The chemical problem at this site on a tail terminator protein from an unclassified Caudoviricetes phage was one of mixed character. Aromatic, methionine and glycine residues formed a greasy surface bordered by charges, so a binder had to cover the first without stranding the second.

Target sequence: MWGPEGLTRAAAENLGAALPAAIARLRTKYAVGPDVLPDVAAVYATPRDFAEVGEYPCVMLAAQETTGQLDNRQTGATAEYDEYTLTYRLRAMIFCMGTSYDRTELLTQRITLAVREALLTNKRYGDPESGDGGALDARLLRESYAETTGASGGFLGGSWVEVGVRSTERLYSALPVVPVEAVETVVRPAAASLATEIHPALIGEP

Starting 78-residue minibinder: MTKKEIILEILGLLLNLDSKYIKELYEEVKEDPDDLSDEQLRAILNLIKKRFFYYSIVYPDKAKKAKKEFKKLMKEFE

Predicted starting complex, target first:
Amino acid sequence: MWGPEGLTRAAAENLGAALPAAIARLRTKYAVGPDVLPDVAAVYATPRDFAEVGEYPCVMLAAQETTGQLDNRQTGATAEYDEYTLTYRLRAMIFCMGTSYDRTELLTQRITLAVREALLTNKRYGDPESGDGGALDARLLRESYAETTGASGGFLGGSWVEVGVRSTERLYSALPVVPVEAVETVVRPAAASLATEIHPALIGEP
Amino acid sequence: MTKKEIILEILGLLLNLDSKYIKELYEEVKEDPDDLSDEQLRAILNLIKKRFFYYSIVYPDKAKKAKKEFKKLMKEFE
Repeated sequence: MWGPEGLTRAAAENLGAALPAAIARLRTKYAVGPDVLPDVAAVYATPRDFAEVGEYPCVMLAAQETTGQLDNRQTGATAEYDEYTLTYRLRAMIFCMGTSYDRTELLTQRITLAVREALLTNKRYGDPESGDGGALDARLLRESYAETTGASGGFLGGSWVEVGVRSTERLYSALPVVPVEAVETVVRPAAASLATEIHPALIGEP
Repeated sequence: MTKKEIILEILGLLLNLDSKYIKELYEEVKEDPDDLSDEQLRAILNLIKKRFFYYSIVYPDKAKKAKKEFKKLMKEFE
């Protein structure tokens, strides 16, 4: 399945693969440990109901908007297709939990930085040229922060990072054409017309 | 207003964000023939706070419109 679902899934897989390295680089760069900048526990390719979130920090991705234009009609050996350059606005929603207002606010900012870097590390992923949910490019559009909220058992922090992800997608106007020569070559060469006394397998002893 | 009434006002405000979950909770609170204890009402309020936080990230435009009145009602509950 491609389109918004396939591209969002590819983006979530790319983010999940890139996050450990991004966090490790940030820990080294700023001389901090996991207690200051923990790992991200889960990345989801769709929004989840809040009751289903059992691990923090986590990230949920969702497609928010798709824009684009027809590039040109293409004619290939097997089919005609229209090719569209699309930009998906994806939102990476970040959820953190901490023990105090200030700690949770800082944790959220640190995880947001890691997510932003991880989202932009690999700009080309999935299957971008087939139209099967791949990316050709990604760019930061905006980054926003939720107000840290006190709740029983701790504090909730959150943010969202919006990225524009470019994809080239194809709409085929017809099914692939089966070559006529291949069909005629298979369809009973002269051996079938000669088969009154000769077994076709023996004739086909080319 | 009573604490129960404040809870119902908050739930009414939030129907635009998640009509199914909020409507079910609203009906459970409204239909309870017994008075909910202060402890029970505070637990419901805490659930609502966590839900609104979630909505502020998932539905930021709708949550922004509700934020001022939500905070006012939260303060009145206290």

Every structure and binding outcome here was computed, not measured. Each candidate was compared with its parent, the best design up to that point.

## Candidate 1

R51Y, in the binder's helix 3, was predicted to improve binding. Arginine had formed a salt bridge with target D49. Tyrosine hydrogen-bonded to that carboxylate and also lay against target F50, plausibly suiting a spot where an acid adjoins an aromatic ring. Binder S19 and Y21 picked up contacts with D49 too. This became the parent.

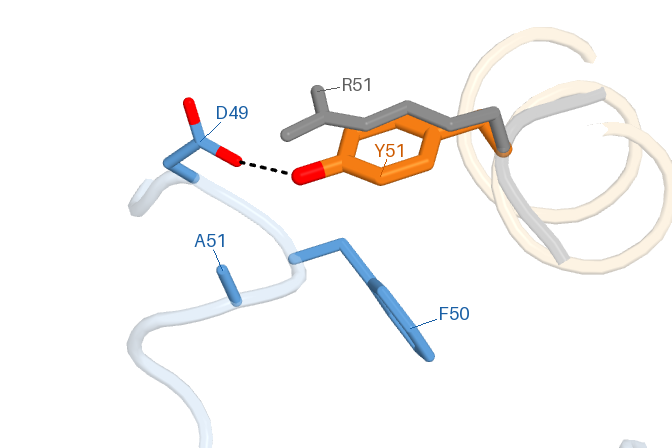
R51Y near target D49, F50 and A51, with the old side chain gray, the new one orange and target residues blue. These views use one predicted model apiece and draw its polar contacts as dashes; the text goes by what most predictions agree on, which may be fewer bonds.

## Candidate 2

With P60N, in helix 4, predicted affinity fell. Proline had rested against target R91 and W160, whereas asparagine only grazed R91. A polar amide was probably a poor substitute for a compact nonpolar ring beside tryptophan.

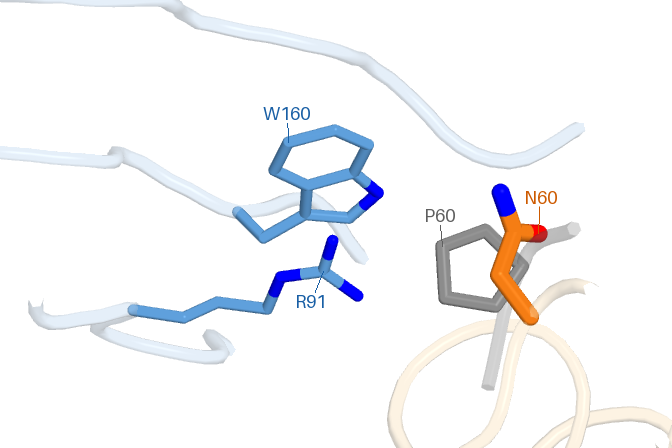
P60N beside target R91 and W160.

## Candidate 3

N46D, Y51L and Y54Q, all in helix 3, were together predicted to bind far worse. In the parent, N46 hydrogen-bonded to target S152, Y51 to D49, and Y54 to the R48 backbone, with its ring among target F50, M60 and F95. No reliable binding arrangement emerged. Removing both rings may have cost too much nonpolar contact, but no mutation was isolated.

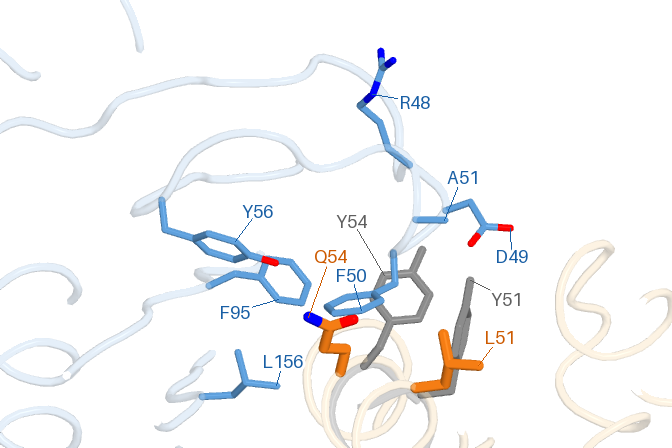
Y54Q and Y51L laid onto the parent's pose, near target R48, D49, F50 and F95.

## Candidate 4

Predicted affinity dropped sharply with Y21S, I57Q and K71E, in helices 2, 3 and 4 respectively. Y21 had covered target D49, A51 and E52, and I57 had nestled among target M93, F95 and W160; K71 had no stable partner. The candidate could not be placed confidently. Putting an amide into that hydrophobic patch was one plausible cause.

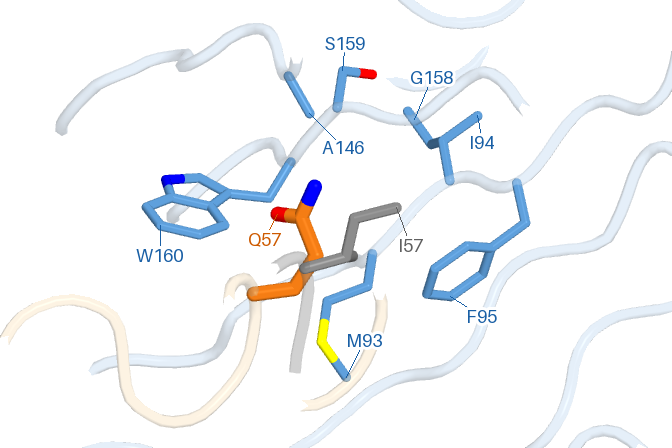
I57Q among target M93, F95, A146 and W160.

## Candidate 5

Y51D with Y54F was predicted to impair binding severely. Neither phenylalanine nor aspartate could supply the hydroxyl hydrogen bonds that tyrosine offers, and the aspartate would have put a negative charge near target D49. Repulsion was a reasonable suspicion, though the modelled placement was too uncertain to confirm it.

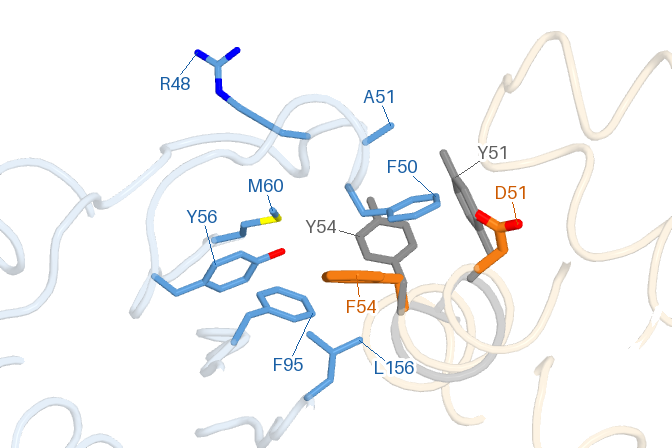
Y54F and Y51D near target R48, F50, M60 and F95.

## Candidate 6

The helix 3 combination L41K, Y54F and I57V was predicted to bind much worse, with no dependable pose. L41 had not steadily touched the target, while the other mutations only trimmed interface side chains. The contacts did not explain so large a loss; the new lysine might have disturbed the binder's own fold.

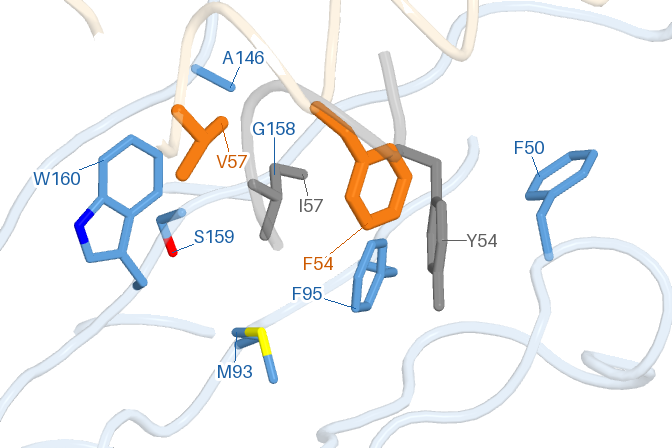
I57V and Y54F laid onto the parent's pose, near target F50, M93, F95 and W160.

## Candidate 7

S19R in a loop, K20Y in helix 2 and Y51H together lowered predicted affinity. S19 and Y51 had hydrogen-bonded to target D49, and K20 had brushed it. None of the replacements held a lasting contact, and binder Y21 also left D49, suggesting that this edge of the interface had loosened.

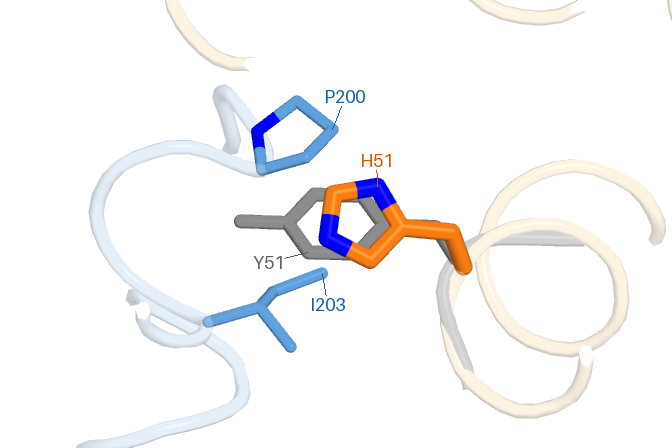
Y51H with target P200 and I203, the parent laid onto the new pose.

## Candidate 8

Y51A with I57V left predicted affinity about unchanged. Alanine still touched target F50 but could not hydrogen-bond to D49. Valine lost target A146 while keeping M93, F95, G158 and W160. Binder L17 and S19 now reached F50, and the K20 backbone bonded to D49, perhaps compensating for the missing tyrosine. The parent was retained.

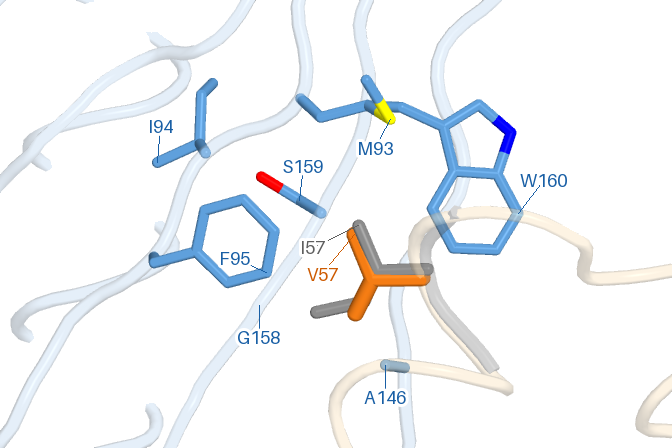
I57V among target M93, F95, A146 and W160.

## Candidate 9

The pair S19K and Y54V was predicted to bind far worse. It removed the serine that bonded to target D49 and the ring that lay among target F50, M60 and F95. No trustworthy complex resulted, possibly because valine was too short to fill that space.

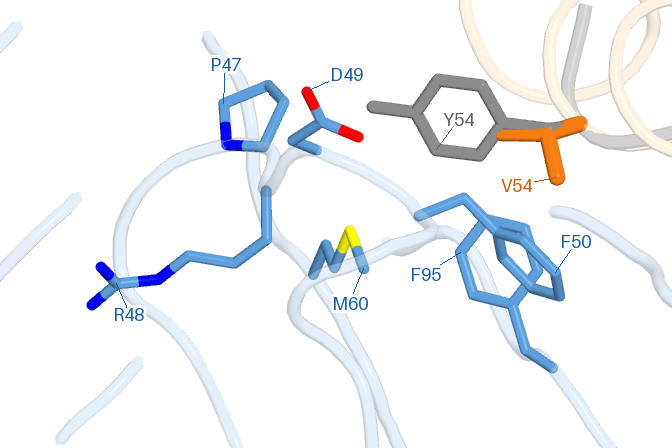
Y54V near target R48, F50, M60 and F95.

## Candidate 10

S19K alone was predicted to impair binding. Despite its positive charge, lysine did not replace serine's hydrogen bond to target D49. The binder shifted, and its Y21 and Y51 lost their hold on D49 too. A short polar group apparently fitted this loop better. The milder decline suggested that Y54V had added to the previous candidate's loss.

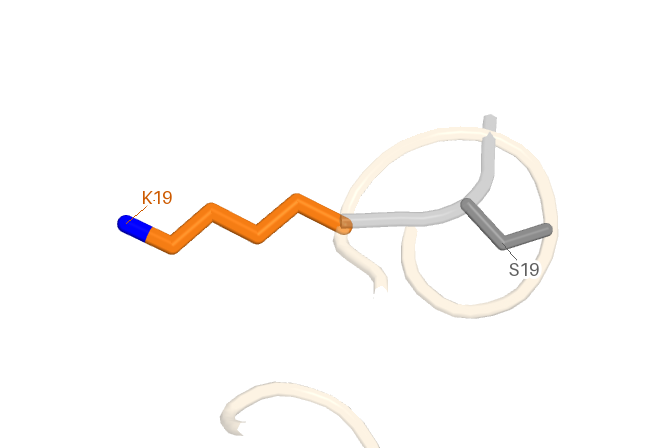
S19K with the parent laid onto the new pose and no target residue close enough to draw.

## Candidate 11

Predicted affinity rose with F53V, Y54F and S56Q, all in helix 3. The smaller valine stayed against target T149, L156 and G157. F54 gave up the hydrogen bond to the target R48 backbone but kept its hydrophobic neighbours. Where serine had skimmed the surface, the longer glutamine reached target A146 and hydrogen-bonded to the E147 backbone. Binder N46 let go of target S152, while K71 formed a salt bridge with E147. Credit could not be divided, and all three mutations entered the parent.

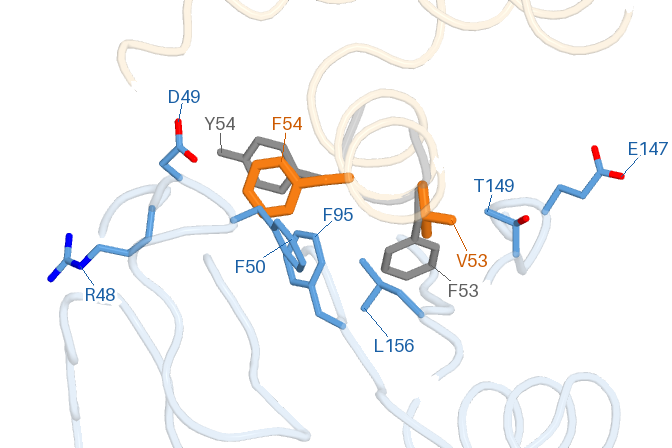
F53V and Y54F near target F50, F95, T149 and L156, with the parent laid onto the new pose.

## Candidate 12

Y51F was predicted to bind far worse. The ring still met target F50, but the hydrogen bond to D49 disappeared, as did binder Y21's bond to target E52. Alanine had been tolerated here in an earlier background, so the trouble may have been a bulky ring beside the carboxylate with no hydroxyl to satisfy it.

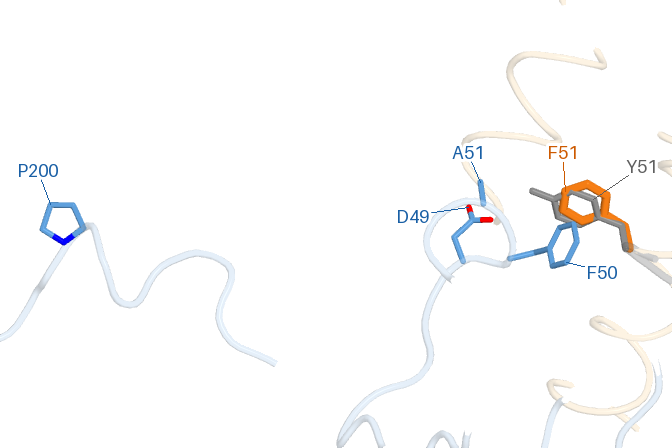
Y51F beside target D49, F50 and A51.

## Candidate 13

Combining K49Y, in helix 3, with Y51F also brought a steep fall in predicted affinity. Like the lysine, Y49 made only glancing contact with target T149. F51 lacked the bond to target D49 and scarcely reached F50, while binder Y21 lost D49 and E52. The added tyrosine offered no apparent rescue.

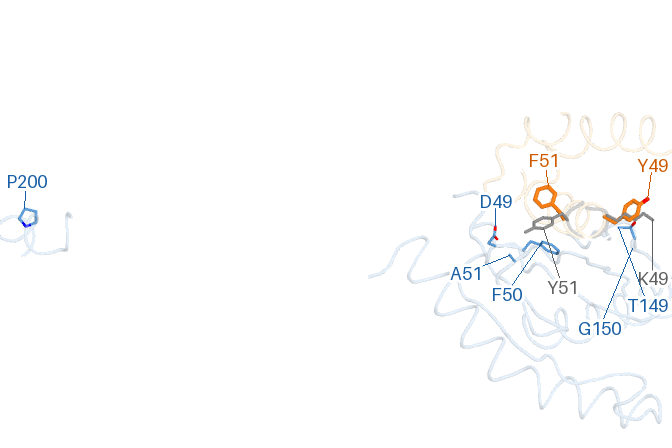
Y51F and K49Y near target D49, F50, T149 and G150.

## Candidate 14

S19N with K49S was predicted to bind worse. Asparagine preserved the hydrogen bond to target D49, and S49 sat closer to target T149 and G150 than lysine had, bonding to T149 through its backbone. Binder Y21 lost target E52, however. The contacts at the mutated positions did not account for the decline.

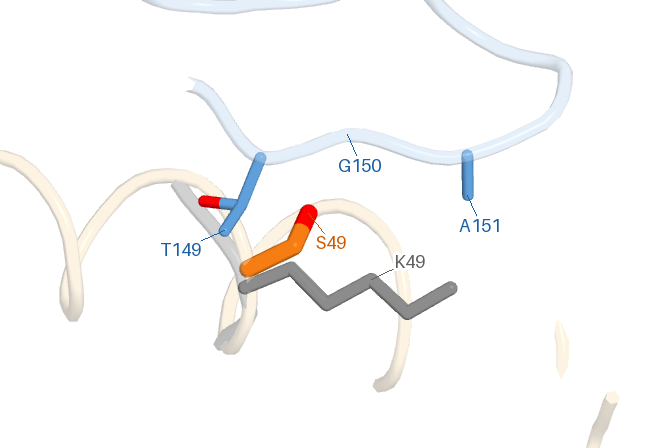
K49S beside target T149, G150 and A151.

## Candidate 15

I57V with V58M, in helix 3, was predicted to improve binding. V57 gave up target A146 but kept M93, F95, G158 and W160, while position 58 lost its contact with M93. Both residues now hydrogen-bonded to target R91 through their backbones, suggesting that the helix end had settled differently rather than that methionine filled a pocket. Both mutations were kept.

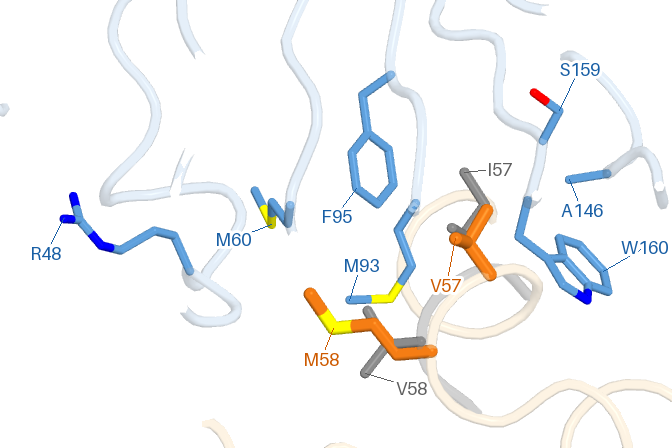
I57V and V58M near target M93, F95 and W160.

## What the target wanted

Candidate 15 was the best overall, carrying R51Y, F53V, Y54F, S56Q, I57V and V58M. It was predicted to bind far better than the start, with a confidently modelled interface.

Final sequence: MTKKEIILEILGLLLNLDSKYIKELYEEVKEDPDDLSDEQLRAILNLIKKYFVFYQVMYPDKAKKAKKEFKKLMKEFE

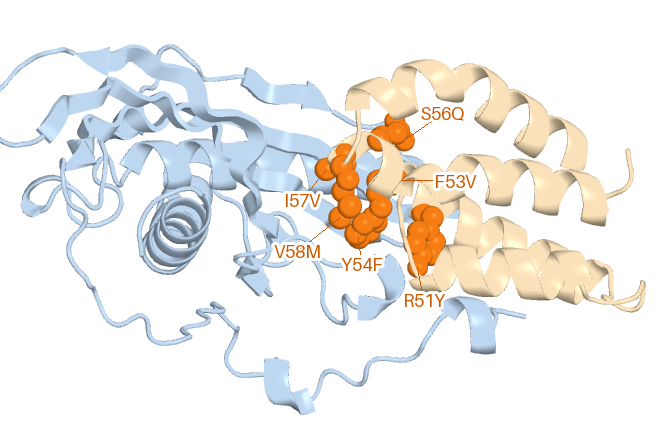
The final complex, with the target pale blue, the binder pale orange and side chains that differ from the start as orange spheres.

The predictions favored a hydrophobic centre on the binder: an aromatic ring at 54 against target F50, M60 and F95, a branched aliphatic residue at 57 against M93 and W160, and proline at 60. Valine sufficed at 53, over target L156 and G157.

At the edges they favored well-placed polar groups. Binder S19, Y21 and Y51 gathered around target D49, while Q56, K67 and K71 engaged target E147, and the backbone at 57 and 58 met R91.

The predictions argued most directly against phenylalanine at 51, lysine at 19 and asparagine at 60. Glutamine at 54 or 57, valine at 54 and aspartate at 51 also looked best avoided, although each was tested only alongside other mutations.